Biochemist: The target is the mini-circle protein from Aeromicrobium: MSLPEPHDALTDPAARIVDYLDFFRAEVRRQTGDLPDGLLHQVVVPSGWTIPQLVEHLVHMERRWVVWGFLGEQVPLPDADRDADDRWVTDRPLDVLLDALDEGGRRTADVVDQHGPYERARTGGMFGENDELPTLLGILFHVMQEHARHAGHLDIVRELLDGTTGED

The starting minibinder is: SIKEFLKSLEAEKDPKKANKSAQLYLYKNLPDIYYELFREFGGNLSKRPEEVIKAAKELLKAAQ

Modelled complex:
């Protein structure tokens, strides 16, 4: 395991979430980076997604909530990780996706460094003037649960592909 | 073609699917129209899918 799990003594909830996000991103890279292309693109679940498609989803999911959502920045095609049938898609190689995932993580850490956890999301992107605006902390909880949930999916898929277990 | 895409858009009964299809088509093939809609709808083309589809159809018909 390349990063230790975050320490319980942290009292800043946004900083603790950022540490968990870094932990899960490191797990995604560790669990995917040594797979040969033949296994990497193999479908082993009935819903039909591959590991690169899951990583593309995590990249877009974090960017949607942090950049398009909290910061209110203009993001064209914010849900391009999905096709019109709501299925995960990607046309990017895994190394590009993993670098994009880490870049998104650095952006999230910068946002948490510069904004308070109870600051409300801005309008102009995901949220309009008539929406109830979530806090940064609320957005971070959503992003963390997505990462945690999909890290578990990745662990199972990796074990199905070649027997490697994730939490050891 | 625009005509073929308009036919497929008219045939799609799920407004969320039609909206996503229109965004993907416009971004790839007619980006000036995509960004016109993007500005009109405040940077979020997914929130009001039926209104976006109606506006997209009008712009596509004018472009054919």
């Amino acid at each position: 395991m390349s990063l230790p799990e975050p320490h319980d003594a942290l009292t800043d909830p946004a900083a603790r979430i950022v540490d968990y996000l870094d932990f899960f991103r490191a797990e995604v890279r560790r669990q995917t980076g040594d797979l040969p292309d033949g296994l990497l693109h193999q479908v082993v679940v009935p819903s039909g997604w591959t590991i690169p498609q899951l990583v593309e989803h995590l990249v877009h999911m974090e960017r949607r909530w942090v950049v398009w959502g909290f910061l209110g920045e203009q993001v064209p095609l914010p849900d391009a990780d999905r096709d019109a049938d709501d299925r995960w898609v990607t046309d990017r190689p895994l190394d590009v996706l993993l670098d994009a995932l880490d870049e998104g993580g650095r952006r999230t850490a910068d946002v948490v460094d510069q904004h308070g956890p109870y600051e409300r999301a801005r309008t102009g992107g995901m949220f309009g003037e008539n929406d109830e605006l979530p806090t940064l902390l609320g957005i971070l909880f959503h992003v963390m649960q997505e990462h945690a949930r999909h890290a578990g999916h990745l662990d199972i898929v990796r074990e199905l592909l070649d027997g490697t277990t994730g939490e050891d | 073609s625009i005509k073929e895409f308009l036919k497929s858009l008219e045939a799609e009964k799920d407004p969320k699917k039609a909206n996503k299809s229109a965004q993907l088509y416009l971004y790839k093939n007619l980006p000036d129209i995509y960004y016109e809609l993007f500005r009109e709808f405040g940077g979020n083309l997914s929130k009001r899918p039926e209104e976006v589809i109606k506006a997209a159809k009008e712009l596509l018909k004018a472009a054919q």

Structural biologist: All the structures and outcomes here are computed predictions, with no measurements behind them.

Biochemist: The first candidate changes the binder by S21K+S46Q. How does it fare?

Structural biologist: It is predicted to be strongly advantageous and becomes the baseline. The binder's S21, in helix 2, only grazes target A84, and its loop residue S46 only grazes target D79. Now K21 rests against A84, Q46 reaches target W68 and P78, and binder N44 gains a hydrogen bond to the backbone of target G125. The longer side chains probably fill gaps that serine leaves, though neither swap can be credited alone.

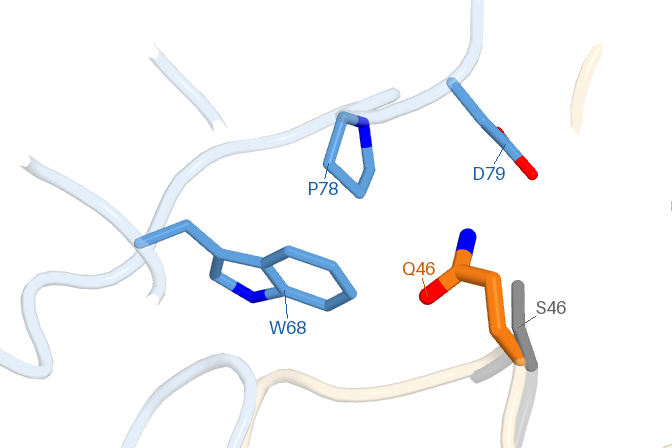
Binder swap S46Q, with the old side chain gray, the new one orange, and target W68, P78 and D79 blue. The close-ups each come from a single predicted structure, whose polar contacts are dashed; the text follows the consensus of the predictions, so the two can differ.

Biochemist: What about K20R+Q46D?

Structural biologist: That pair is predicted to be severely damaging. Binder K20, in helix 2, forms a salt bridge with target D79 and hydrogen bonds to the target backbone at D79 and R82. The candidate cannot be placed reliably, so its contacts are unknown. Arginine may fit that site poorly despite keeping the charge, or D79 may repel the new aspartate.

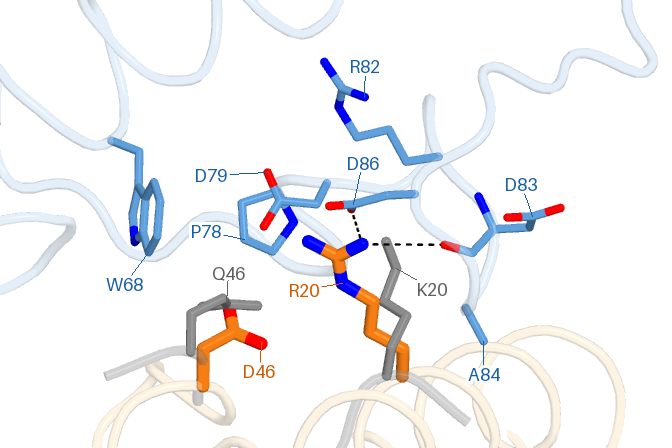
K20R+Q46D, with target residues including W68, P78, D79 and R82.

Biochemist: And Y27F+G43A+N44H?

Structural biologist: The prediction is that they are damaging. In helix 2, F27 keeps tyrosine's contact with target L77, and in the loop A43 gains a backbone hydrogen bond to target Q74. However, H44 loses asparagine's contact with target W68 and its hydrogen bonds to the G125 and M126 backbone. Binder K47's salt bridge to target D131 also goes, and these losses plausibly outweigh the gains.

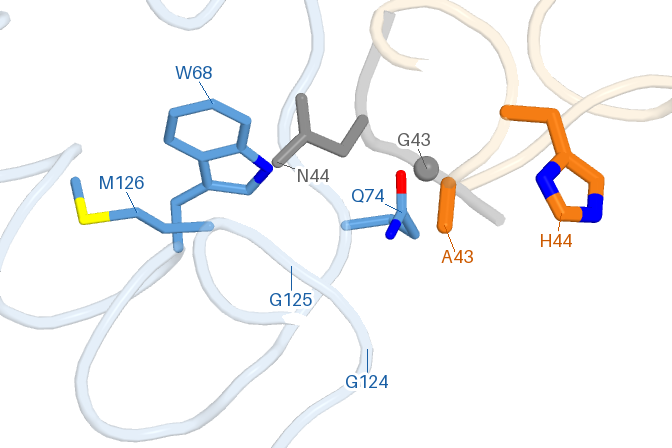
G43A+N44H near target W68, Q74, G125 and M126.

Biochemist: What does K17N+G42Y do?

Structural biologist: It is predicted to be heavily damaging, with no dependable model of the complex. Asparagine cannot keep the salt bridge from K17, in helix 2, to target D85. Tyrosine also adds bulk where the loop's glycine just brushes target G124. Either could be responsible.

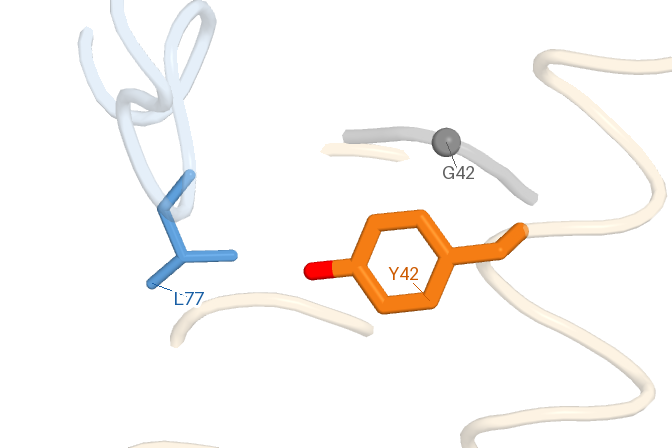
G42Y laid onto the baseline's pose, with target L77.

Biochemist: How about K21F+Y27M+G42N?

Structural biologist: This is predicted to be very damaging, and the binder's placement is uncertain. The swaps replace the side chains lying against target A84 and L77, along with a flexible loop glycine. Without new contacts to inspect, I cannot separate their effects.

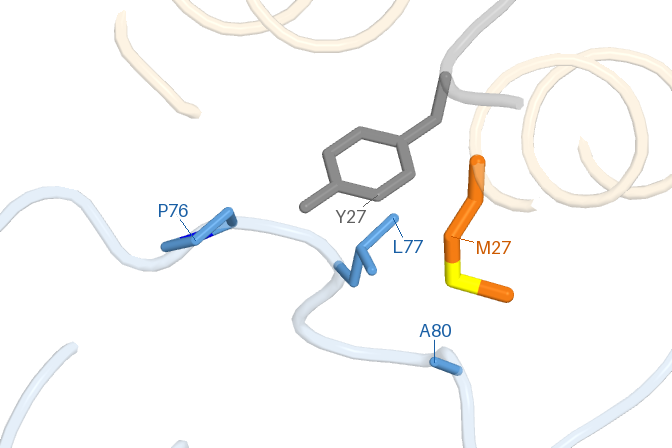
Y27M beside target P76, L77 and A80.

Biochemist: What happens with Y27P+K47L?

Structural biologist: The combination is predicted to be severely damaging and yields no trustworthy arrangement. Proline lacks the backbone NH that a helix uses, so it may distort helix 2 where Y27 meets target L77. Leucine, meanwhile, cannot supply K47's salt bridge to target D131.

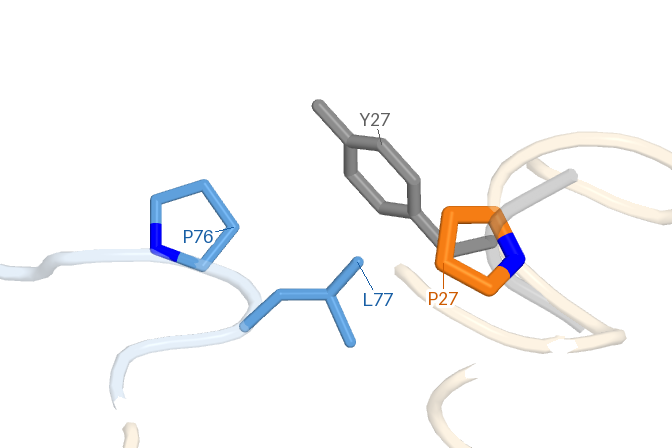
Y27P laid onto the baseline's pose, with target P76 and L77.

Biochemist: And Y35I+Q46L?

Structural biologist: Strongly damaging, according to the prediction. In helix 3, I35 loses tyrosine's contact with target P76. L46 still lies against target W68 and P78 and adds D79, so the contacts hardly explain so large a drop. Perhaps a nonpolar side chain suits the neighborhood of D79 less well than glutamine does.

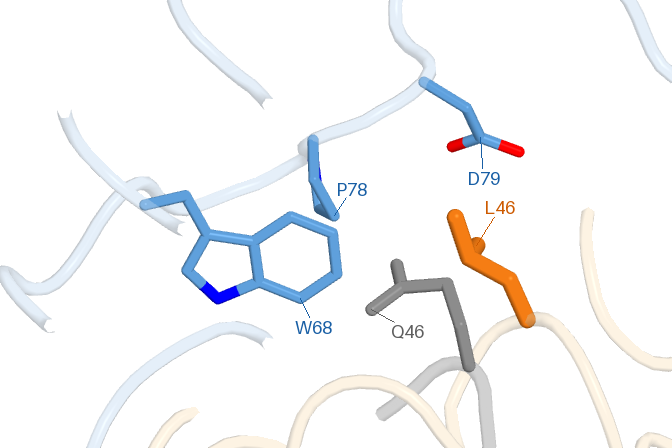
Q46L with target W68, P78 and D79.

Biochemist: What is the result for K17E+K20E?

Structural biologist: It is predicted to be highly damaging, leaving the binder's position unresolved. The baseline's lysines pair with target D85 and D79, respectively. Glutamates would face those aspartates with like charges, so repulsion is a likely cause.

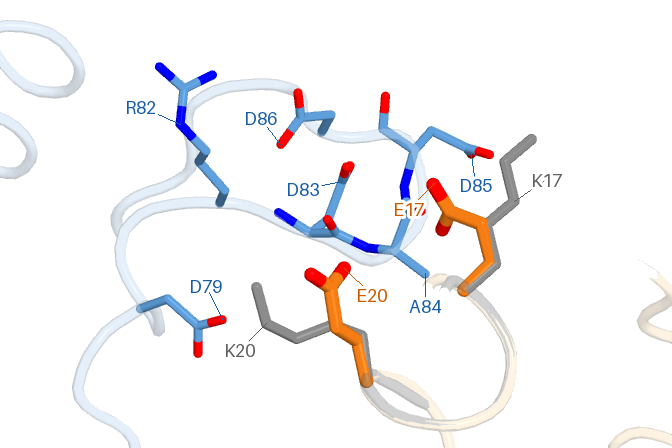
K17E+K20E laid onto the baseline's pose, with target residues including D79, R82 and D85.

Biochemist: How does Y27F+G42K+G43V compare?

Structural biologist: It is predicted to be damaging. F27 holds on to target L77, K42 gains contact with target Q74, and V43 only skims the surface. Binder N44 loses its hydrogen bond to target G125, so replacing both glycines may shift the loop unfavorably.

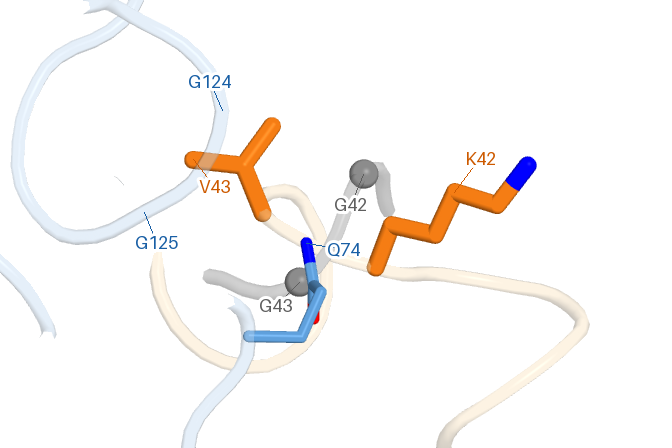
G42K+G43V near target Q74, G124 and G125.

Biochemist: What about L24F+Y35L?

Structural biologist: The prediction makes this very damaging, with no credible placement. In the baseline, L24 in helix 2 lightly touches target L77, and Y35 leans on target P76. Phenylalanine might fit poorly at 24, but that is conjecture.

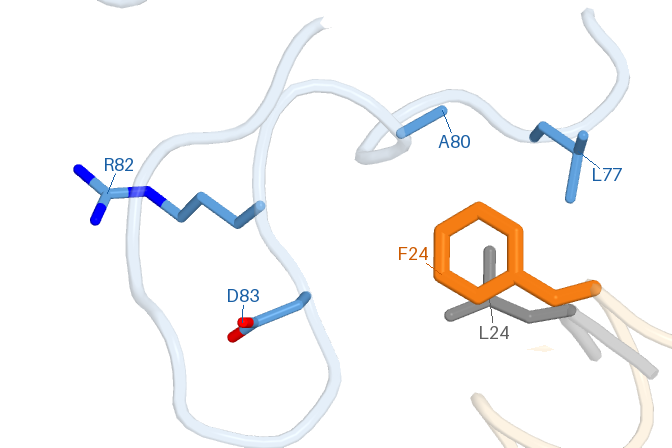
L24F among target L77, A80, R82 and D83.

Biochemist: And Y35D+G42D+K57I?

Structural biologist: Together they are predicted to be damaging. D42 gains a backbone hydrogen bond to target Q74, but position 35 leaves target P76 and binder Q46 leaves target W68. Position 57, in helix 4, has no stable contact before or after. All three swaps make the binder more negative, which may be unwelcome at this acidic site.

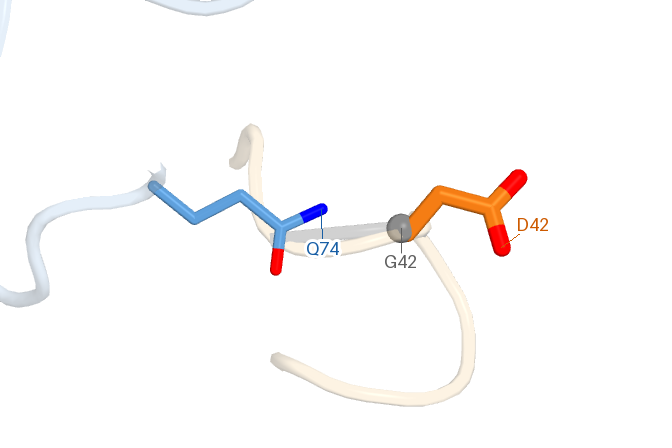
G42D beside target Q74, with the old binder laid onto the new pose.

Biochemist: How does K20T+F38M turn out?

Structural biologist: Damaging, by the prediction. The short, neutral T20 touches target A84 but lacks lysine's salt bridge and backbone hydrogen bonds. In helix 3, F38 covers target Q74, V75 and P76, which M38 merely brushes. Binder Y35 also slips off target P76, and binder N44 loses its bond to target G125. Both swaps remove contacts, so both may contribute.

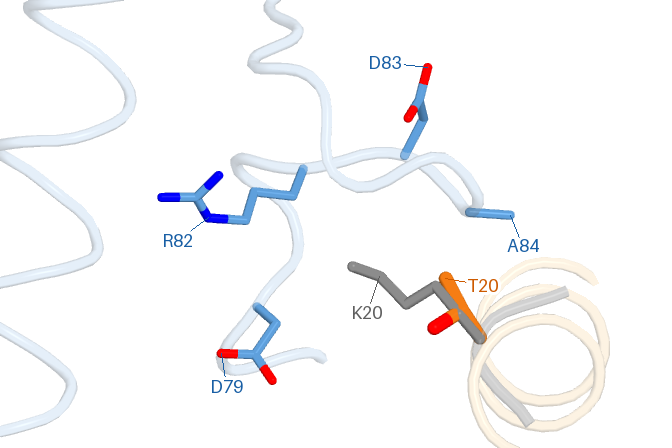
K20T with target D79, R82, D83 and A84.

Biochemist: What does Q23Y+Y35Q+G42H do?

Structural biologist: It is predicted to be advantageous, and all three swaps join the baseline. In helix 2, Q23 scarcely reaches target L77, whereas Y23 lies against L77 and D79 and hydrogen bonds to D79. A ring with a hydroxyl seems suited to that partly nonpolar, partly charged patch. H42 adds a backbone hydrogen bond to target Q74, and binder K20 and L24 now meet target D83. Position 35 gives up target P76 and binder Q46 gives up P78, losses that are tolerated in this combination. No swap is isolated as the cause.

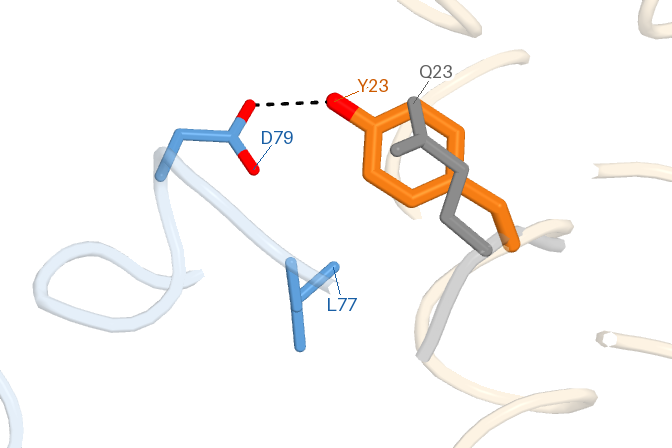
Q23Y beside target L77 and D79.

Biochemist: What about L24K+Y27F+F38H?

Structural biologist: These are predicted to be severely damaging, and no reliable complex emerges. L24K puts a charge where leucine now sits against target L77 and D83, while F38H offers a smaller, more polar ring to target V75 and P76. Lost nonpolar contact is a plausible reason. F27 keeps its contact in earlier candidates, but that does not clear it here.

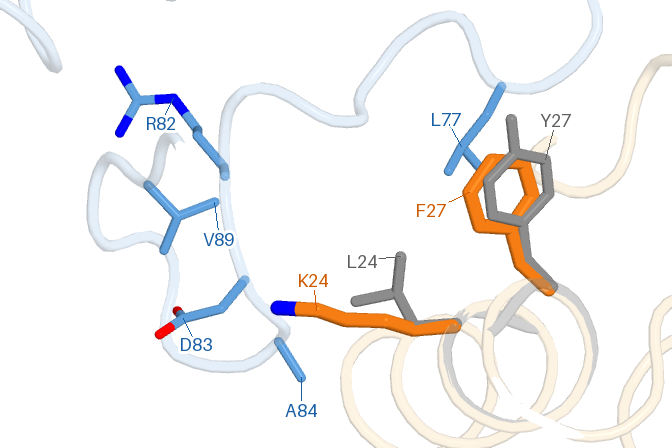
L24K+Y27F laid onto the baseline's pose, with target residues including L77, R82 and D83.

Biochemist: And L24M+F38M?

Structural biologist: The two methionines are predicted to be damaging. M24 leaves target L77 and D83 and only grazes R82. M38 retains target P76 but loses Q74 and V75, and binder H42's backbone bond to Q74 disappears. Since methionine is also nonpolar, shape probably matters at one or both positions.

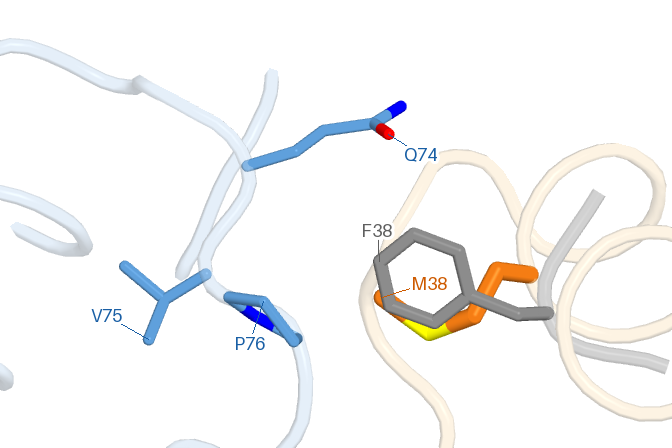
F38M with target Q74, V75 and P76.

Biochemist: What comes of Y23E+K47R?

Structural biologist: It is predicted to be strongly damaging. In the loop, R47 keeps the salt bridge to target D131 and adds a hydrogen bond to the backbone of target M126. E23 still touches target L77 but loses tyrosine's contact and hydrogen bond with D79. Binder K20 and L24 both leave target D83, and L24 also leaves L77. Repulsion between E23 and D79 may loosen helix 2's fit, though the arginine could share the blame.

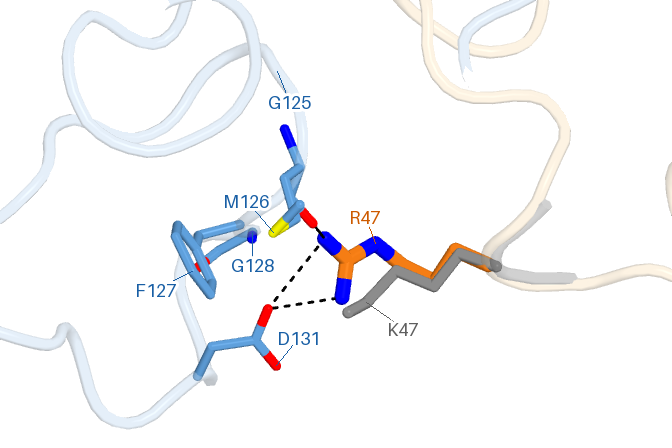
K47R with target residues including M126, G128 and D131.

Biochemist: How does P15V+N19S fare?

Structural biologist: The pair is predicted to be advantageous and enters the baseline. Both positions lie in helix 2, and neither touches the target consistently before or after, so the contacts do not explain the gain. An indirect effect on the helix is possible.

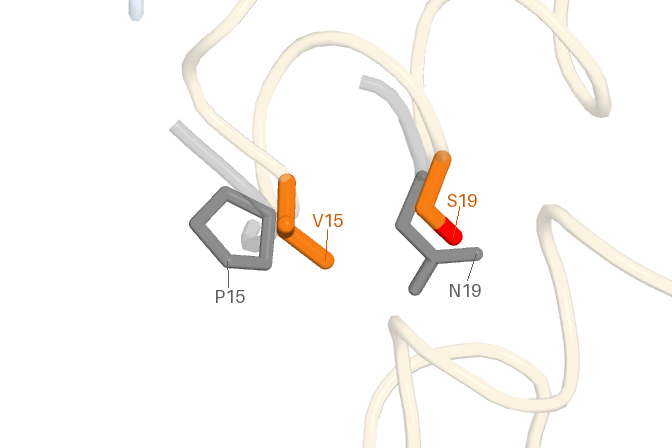
P15V+N19S, with no target residue close enough to be drawn.

Biochemist: Which design is best overall?

Structural biologist: This latest baseline, predicted to be far better than the start. It carries P15V+N19S+S21K+Q23Y+Y35Q+G42H+S46Q, and its sequence is: SIKEFLKSLEAEKDVKKASKKAYLYLYKNLPDIYQELFREFHGNLQKRPEEVIKAAKELLKAAQ

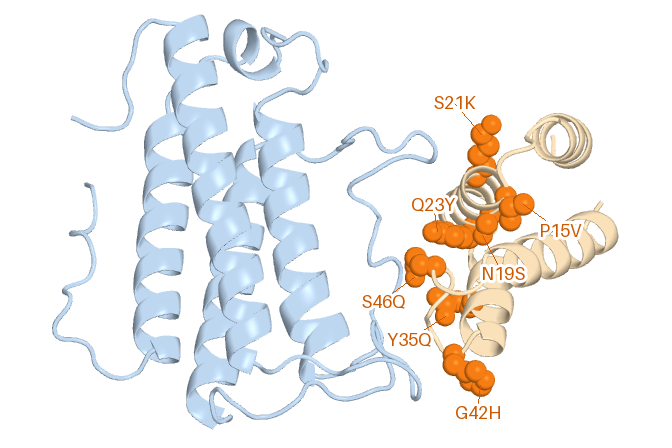
The whole final complex, with the target pale blue, the binder pale orange, and side chains that differ from the start as orange spheres.

Biochemist: So what does this target want from a binder?

Structural biologist: The predictions favor positive side chains facing its aspartates: binder K17, K20 and K47 opposite target D85, D79 and D131, with binder K21 resting on target A84. They favor aromatic and well-fitting nonpolar side chains along target Q74 to L77, supplied by binder Y23, L24, Y27, Y34 and F38, with Y23 also hydrogen bonding to target D79. In the binder's loop, they favor the amides N44 and Q46, which lie against target W68 and hydrogen bond to target G125 and D79, respectively.

They disfavor candidates that put acids near the target's aspartates, place proline at binder position 27, or replace binder K20, L24, F38, G43 or N44. Because every candidate combines several swaps, these preferences for individual positions remain inferences.